Substitutions in a minibinder against a DUF211 domain-containing protein

The starting design is an 86-residue minibinder that lays its second and third helices against a DUF211 domain-containing protein from Thermoproteaceae. All structures and binding outcomes here are computed predictions, and none comes from an experiment.

Target sequence, which may be one domain of the protein: MSGGDEPLLRRVVLDVDAPSELEIIKLANELGRIKGVAAVYVKVEETDVGVLGLRIVMEGSIDFNEIRRVIEVNGAVIRSIDEVSVGEYILKG

Starting binder sequence: SEEAKELAEELYEAGTKIFREELGISTDSYDIKILIIEILIIPIYKELQKATDEKTKELAAAINPVLLNMRREFKEAQKAEREAQQ

Computed backbone of the complex, before any changes:
């Protein structure tokens, strides 16, 4: 059965490159409005000319494609997916 | 999109021409290649913020991820070059 085959993410940690003038409060709010998102954390890890390096942590029951879409519509790009949890519980790893 | 990739590459090449022809700065080093991309990010993001028609908004939103990926590739190539010289 198709339609929703991709597992929903319980938790994800992302490394994101973004334009330096992107408002991280706005991005965090937009990510928070994705269906199934319970919490969003955004931290600026590095600043270069024109570019921010962001660490983004999200928890909930979330379609990853929606996360990528919101990030990319804001002119940013996911550099790496550093941690992923699926299923009801978050394992300590 | 393919259109965004073509425009990002054209913008990058235009930046390299300005550095070489107007400023007299070689674009052979990865530091300069990366800098060219970084200074392009700002005006493209400002176009995304200002755009009123959906096509321009979509294009501006798509160009910066391409530029950011090119920047990543140059940073990786720079790292590999340094390691090869050790």
């Amino acid at each position: 059965m198709s339609g929703g085959d991709e597992p929903l993410l319980r938790r994800v940690v992302l490394d994101v490159d973004a334009p330096s003038e992107l408002e991280i409060i706005k991005l965090a709010n937009e990510l928070g409005r994705i269906k199934g998102v319970a919490a969003v954390y955004v931290k600026v890890e590095e600043t270069d000319v024109g570019v921010l390096g962001l660490r983004i942590v999200m928890e909930g029951s979330i379609d990853f494609n929606e996360i990528r879409r919101v990030i990319e519509v804001n002119g940013a790009v996911i550099r790496s997916i550093d941690e992923v949890s699926v299923g009801e519980y978050i394992l300590k790893g | 999109s393919e259109e965004a990739k073509e425009l990002a590459e054209e913008l990058y090449e235009a930046g390299t021409k300005i550095f070489r022809e107007e400023l007299g700065i070689s674009t052979d080093s990865y530091d300069i290649k990366i800098l060219i991309i970084e200074i392009l990010i700002i005006p493209i993001y400002k176009e995304l913020q200002k755009a009123t028609d959906e096509k321009t908004k979509e294009l501006a939103a798509a160009i910066n991820p391409v530029l950011l990926n090119m920047r990543r590739e140059f940073k990786e190539a720079q790292k590999a070059e340094r390691e090869a010289q050790q």

On binder helix 2, Y45 rests against target P19, E21 and L22, and K46 forms a salt bridge with E21. Binder E38, I41, I42 and L48 meet target V49, P19, G50 and N74, respectively. On helix 3, binder A61, N64 and P65 lie along target V73, G75 and V77, where a helix runs through a loop into a strand. Binder L68 sits among target D17, V51, A76 and V77, binder R71 pairs with target D17 and D48, and binder R72 touches target R79. Each variant is made from the reference, the best design so far, and compared with it.

Problem: What does E38H, in binder helix 2, do to predicted affinity?

Solution: Predicted affinity falls sharply. E38 lies against target V49 and close to the like charge of D48, so removing the acid might seem helpful, but the variant cannot be placed on the target with confidence. A rigid ring may fit poorly beside this loop. The starting design stays the reference.

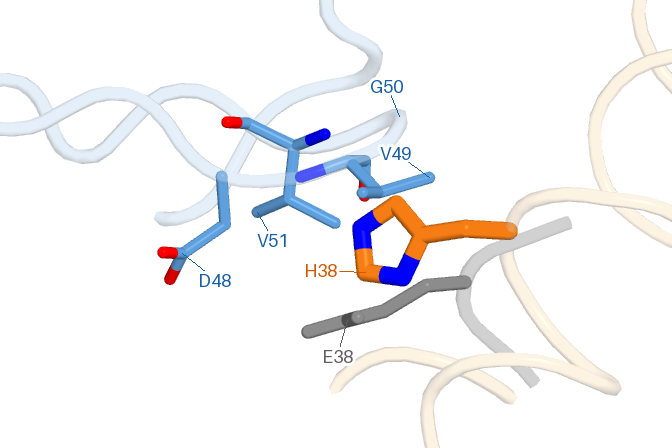
E38H is overlaid on the reference pose near target D48, V49, G50 and V51, with the old side chain gray, the new one orange and target residues blue. Each close-up shows one of several predicted models, with close polar atoms joined by dashes; only those that persist from model to model count as bonds in the text.

Problem: How does a variant combining Y45H, L68Y, N69Q and R71L fare?

Solution: It is predicted to bind far worse and is dropped. No reliable complex emerges. R71L removes the charge that pairs with target D17 and D48, L68Y puts a larger ring among V51, A76 and V77, and Y45H offers P19 and L22 a smaller, more polar surface. Binder N69 only grazes V77 in the reference. The loss cannot be assigned to any one substitution.

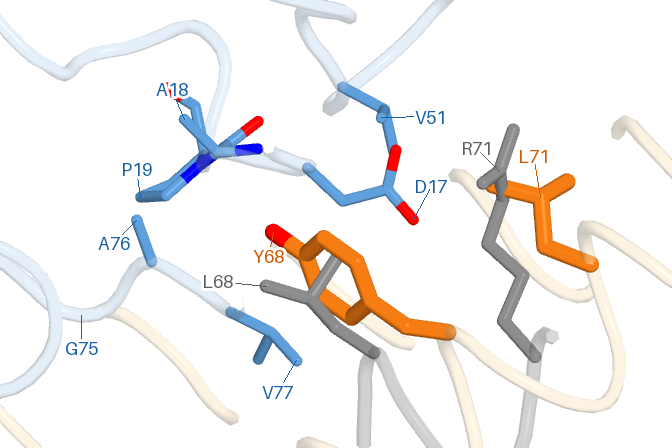
L68Y and R71L are shown with target residues including D17, V51, A76 and V77.

Problem: What follows from shortening a helix 2 side chain with L48V?

Solution: Predicted affinity holds about level, and the reference stands. Leucine reaches target N74, whereas valine finds no lasting partner. Binder A61 also loses target V73, while binder I42 gains contact with E21 and binder K75 forms a salt bridge with D48. These shifts may offset one another.

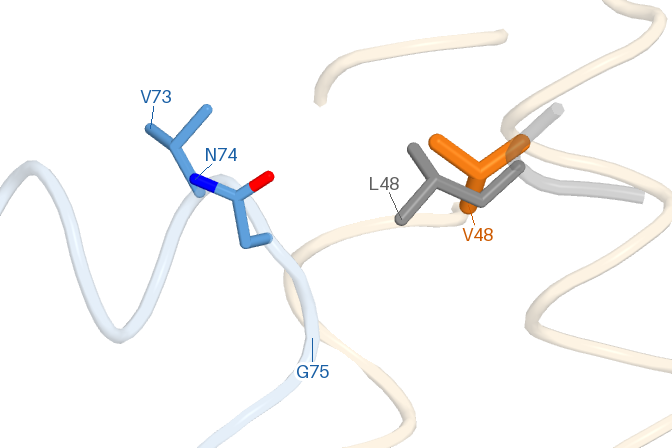
L48V is shown beside target V73, N74 and G75.

Problem: How does K46H, in helix 2, compare with the reference?

Solution: The two are about equal by the score, so lysine stays. Histidine trades the salt bridge with target E21 for a hydrogen bond and close contact with the same residue. This loop glutamate apparently accepts a polar partner that need not carry a full charge.

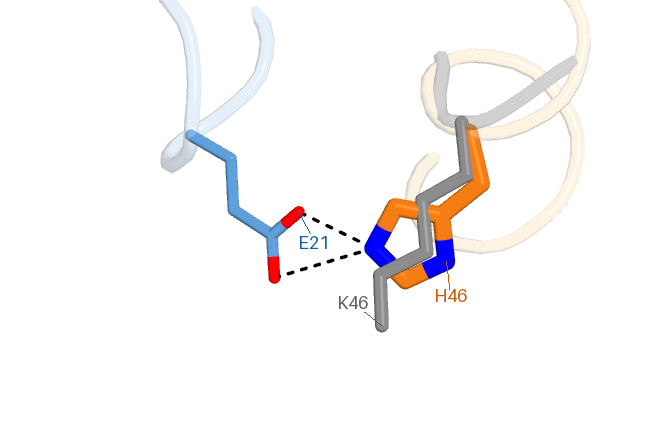
K46H is shown with target E21.

Problem: What happens when Y45N, A61Q, N64V and R72W are made together?

Solution: Predicted affinity falls, and none is kept. The original residues touch target P19, E21 and L22 from position 45, V73 from 61, G75 from 64 and R79 from 72. The variant has no dependable placement to compare with these. Losing the aromatic surface at 45 is one plausible cost, but the other substitutions could matter as much.

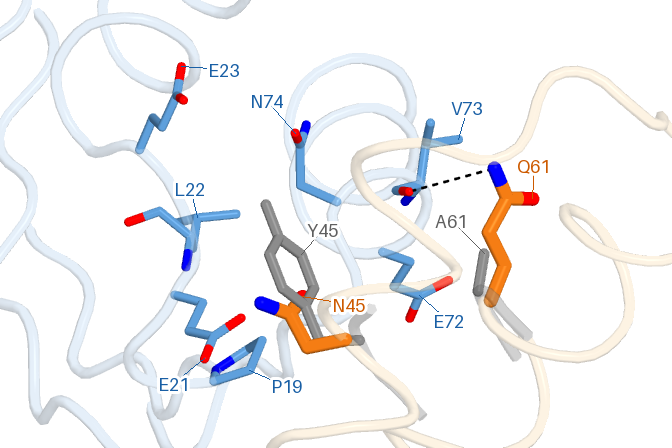
Y45N and A61Q are shown with target residues including P19, E21, L22 and V73.

Problem: What is the effect of N64K alone, in helix 3?

Solution: The variant is far inferior by the score and is set aside. Asparagine fits against target G75, a loop residue with no side chain, and with lysine the binding arrangement becomes uncertain. The helix probably approaches the target backbone too closely here to house a long, charged side chain.

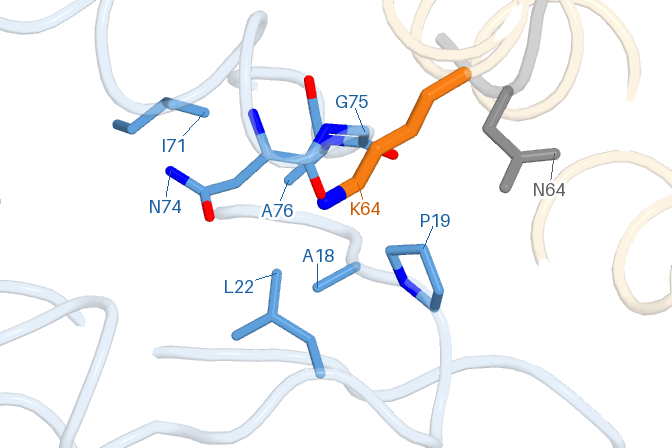
N64K is overlaid on the reference pose among target residues including P19, L22, N74, G75 and A76.

Problem: Does exchanging one basic residue for another, K46R, matter?

Solution: Predicted affinity rises, and this variant becomes the reference. Arginine keeps the salt bridge with target E21 and also lies closely against that residue, although binder L68 loses its contact with A76. The broad guanidinium group may help by supplying both charge pairing and surface contact, a combination that neither lysine nor histidine shows.

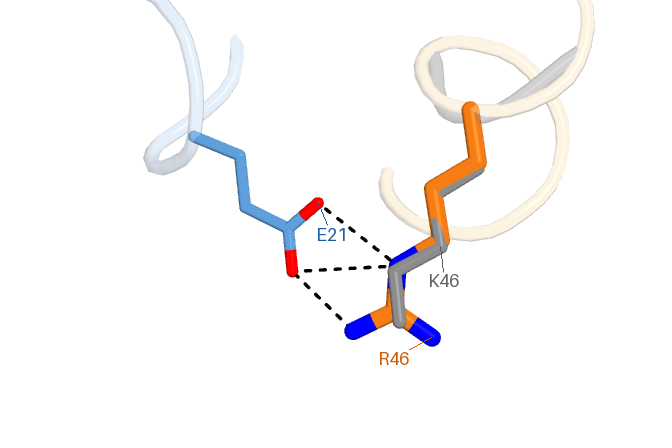
K46R is shown with target E21.

Problem: With R46 in place, what does R71H do in helix 3?

Solution: It is predicted to bind about as well, and R71 is retained. In this reference, arginine pairs with target D48 and touches V51. Histidine touches both without a salt bridge. Meanwhile binder L68 picks up target A18 and A76, and binder R72 pairs with target E46, which may make up for the lost charge.

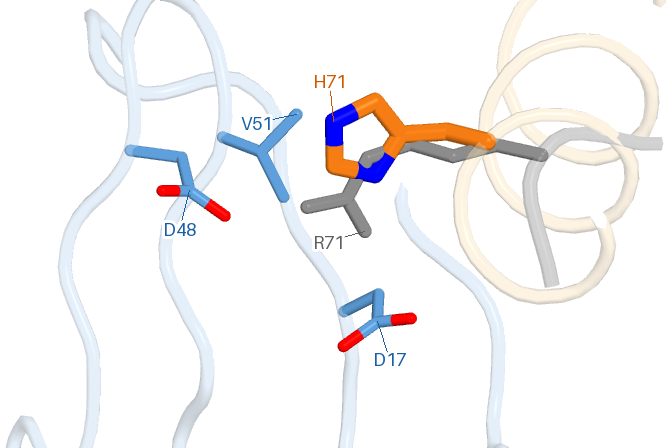
R71H is shown with target D17, D48 and V51.

Problem: How does the design respond to P65R, in helix 3?

Solution: Predicted affinity rises steeply, giving a new reference with both R46 and R65. Proline meets only target G75 and V77. Arginine keeps those, extends across E72 and A76, and donates a hydrogen bond to the E72 backbone, while binder L68 regains A76. Target E72 lies near the C-terminal end of a helix, where exposed carbonyls generally suit a positive donor. Removing proline may also steady the binder's own helix.

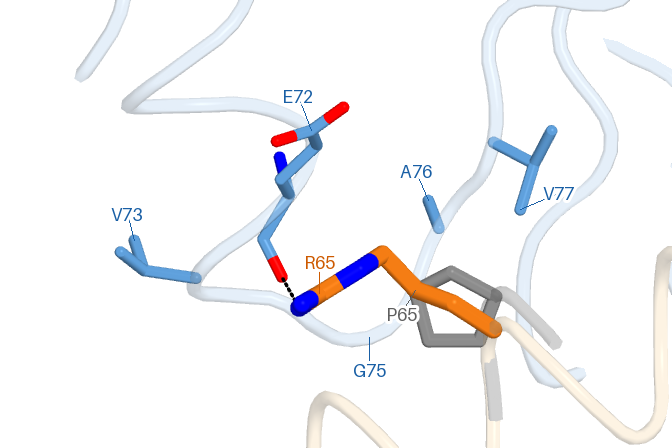
P65R is shown with target E72, V73, G75, A76 and V77.

Problem: What comes of adding a negative charge to helix 3 with N69D?

Solution: Predicted affinity hardly moves, and the substitution is not kept. Aspartate, like asparagine, only brushes target V77. The position seems too peripheral for the charge to count.

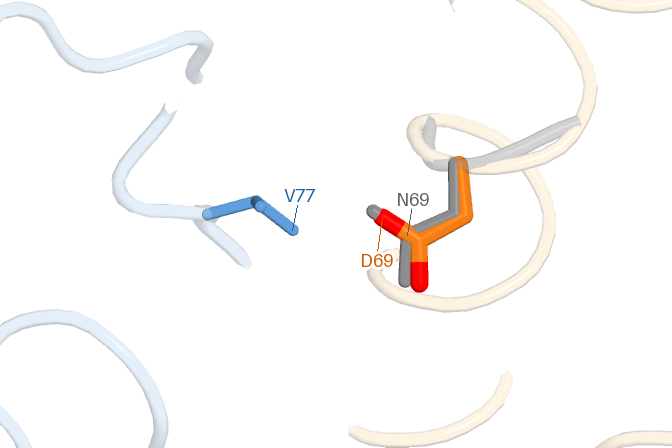
N69D is shown with target V77.

Problem: How do I39L, A60L, N64S and R71H perform as a set?

Solution: The variant roughly ties with the reference, which stays. Serine keeps the contact with target G75 and adds a hydrogen bond to its backbone. Histidine holds on to V51 but gives up the salt bridges that arginine makes here with D17 and D48. Position 39 loses a faint touch on V49, and position 60 has no stable contact either way. Binder L68 gains target A18 and P19, and binder K75 pairs with D48, so gains and losses may cancel.

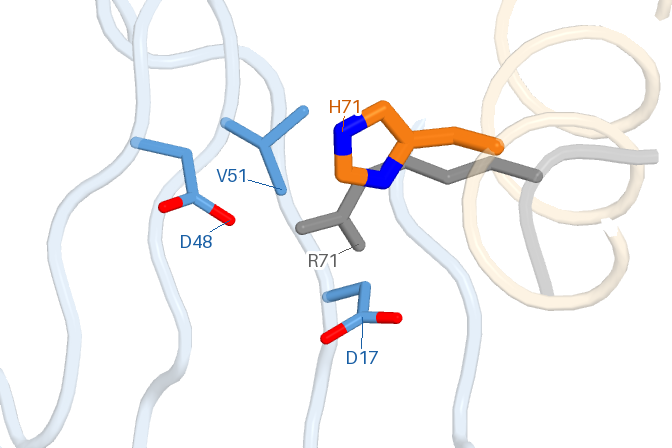
R71H is shown with target D17, D48 and V51.

Problem: What does removing a hydroxyl from helix 2 with Y45F do?

Solution: Predicted binding is essentially unchanged, and the reference keeps tyrosine. Phenylalanine covers the same target residues, P19, E21 and L22. This suggests that the ring does the work, as is common when aromatic side chains lie against proline and leucine.

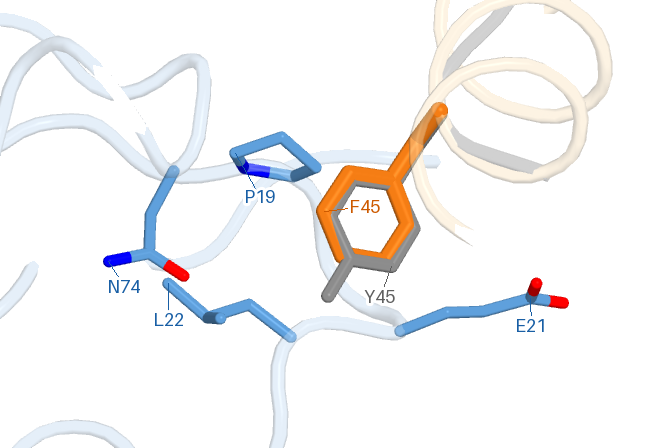
Y45F is shown with target P19, E21, L22 and N74.

Problem: How does the hydrophobic substitution N69L fare?

Solution: It comes out about even by the score and is not adopted. Leucine turns a glancing approach to target V77 into real nonpolar contact, yet that added contact brings no clear predicted benefit.

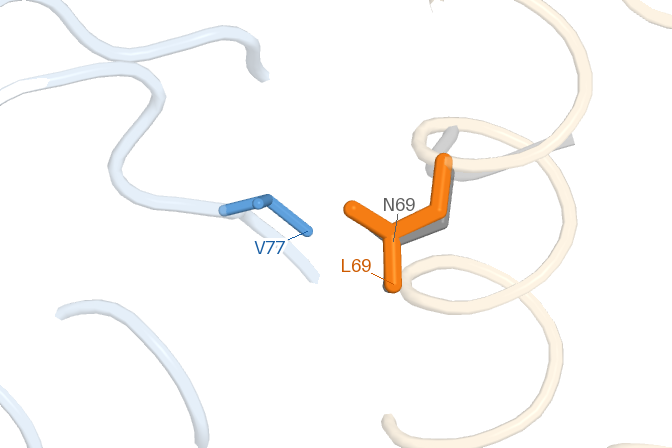
N69L is shown with target V77.

Problem: What about the shorter, branched N69V?

Solution: Predicted affinity again stays about the same, so N69 remains. Valine also settles against target V77. With amide, acid and aliphatic side chains all performing alike, position 69 looks like a tolerant edge of the interface.

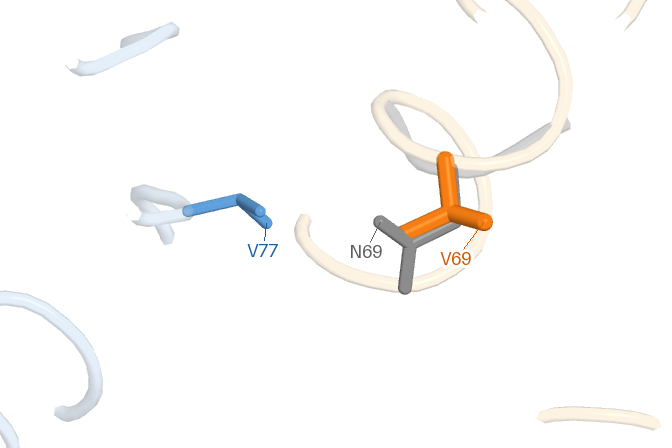
N69V is shown with target V77.

Problem: What results from combining E38G, Y45F, N64S and R71H?

Solution: The variant is predicted to bind better, and all four substitutions enter the reference. Glycine removes the acid near target D48 and only skims V49 and G50. F45 preserves the contacts with P19, E21 and L22, and S64 adds a hydrogen bond to the G75 backbone. H71 exchanges the salt bridges with D17 and D48 for a hydrogen bond and close contact with D48, still touching V51. Binder L68 gains target A18, and binder K75 pairs with D48.

Relief of charge repulsion without the bulk of histidine at 38 is an attractive explanation, since the other three substitutions have appeared in variants that made little difference. However, E38G is not tested alone, so the gain belongs to the combination.

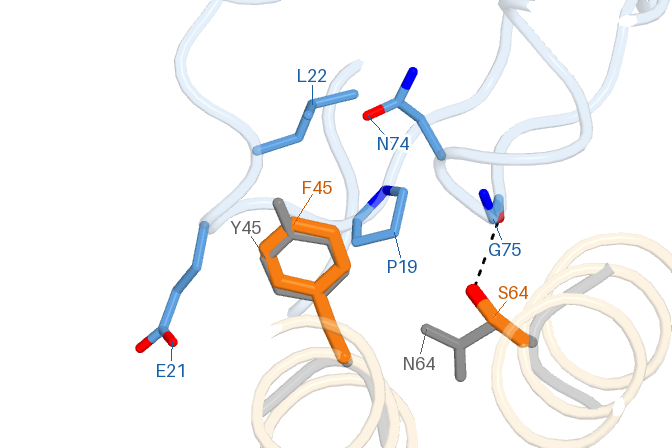
Y45F and N64S are shown with target P19, E21, L22, N74 and G75.

Problem: What does L68F, in helix 3, do to this reference?

Solution: Predicted affinity falls a long way, and leucine stays. L68 is surrounded by target D17, A18, P19, V51, A76 and V77, whereas the phenylalanine variant has no trustworthy bound arrangement. The site probably fits leucine too snugly for an aromatic ring, a reading consistent with the earlier variant containing L68Y.

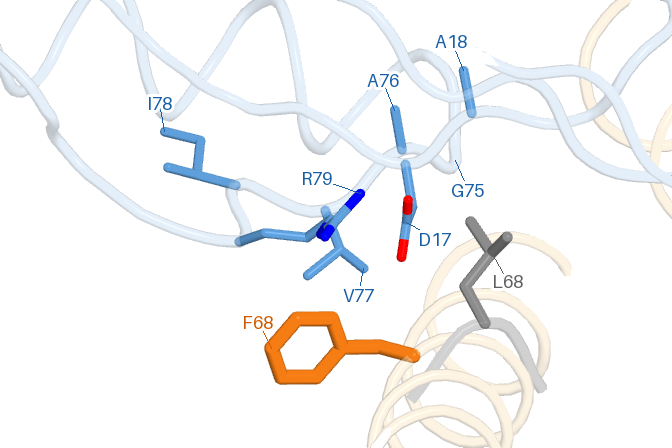
L68F is overlaid on the reference pose near target residues including D17, A18, A76 and V77.

Problem: What happens when R46K, S64N, R65P and H71R restore four starting residues?

Solution: The variant is predicted to bind much worse, leaving the reference in place. K46 makes no sustained contact with target E21. N64 still touches G75, and P65 touches G75 and V77, but the hydrogen bonds to the G75 and E72 backbones disappear. Binder R71 pairs with target D48 and binder R72 with D17, while K75 loses its bridge to D48. The drop agrees with the earlier gains from K46R and P65R, though this variant cannot apportion it.

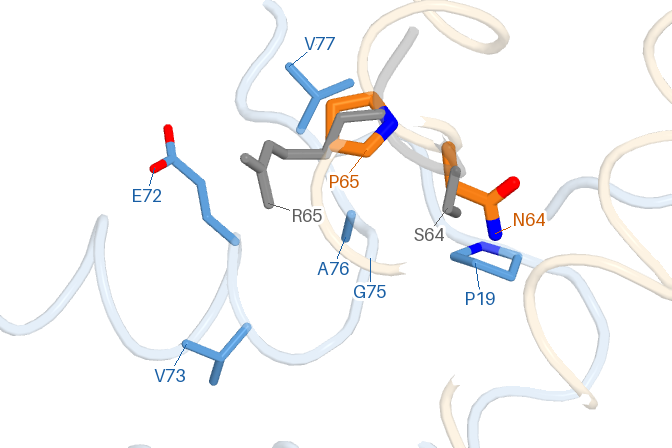
R65P and S64N are shown with target residues including E72, G75, A76 and V77.

The best design overall carries E38G, Y45F, K46R, N64S, P65R and R71H. It is far superior to the starting design by the score, and its interface is predicted with confidence.

Final binder sequence: SEEAKELAEELYEAGTKIFREELGISTDSYDIKILIIGILIIPIFRELQKATDEKTKELAAAISRVLLNMHREFKEAQKAEREAQQ

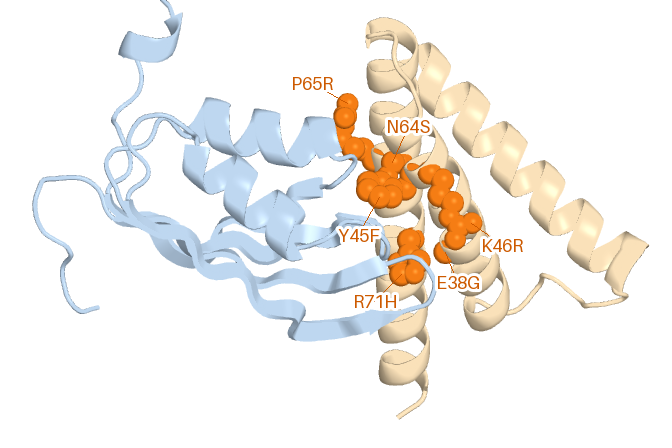
The whole final complex is shown with the target pale blue, the binder pale orange and the side chains that differ from the start as orange spheres.

The predictions favor a binder with a close-fitting nonpolar center and hydrogen bond donors around it. In the center, they favor leucine at binder position 68, among target A18, P19, V51, A76 and V77, and either phenylalanine or tyrosine at 45, over P19 and L22. Binder L35, I41 and I42 add contact with target V49, P19 and G50. The best-supported gains come from arginine at 65, reaching the backbone of target E72, and arginine at 46, pairing with E21. Glycine at 38, serine at 64 and histidine at 71 are favored as part of a group, in which target D48 faces binder H71 and K75 and has lost its acidic neighbor at 38.

Binder position 69 tolerates varied side chains, and 48 accepts valine as well as leucine. The predictions argue against an aromatic ring at 68, a long charged side chain such as lysine at 64, histidine at 38, and proline in place of arginine at 65.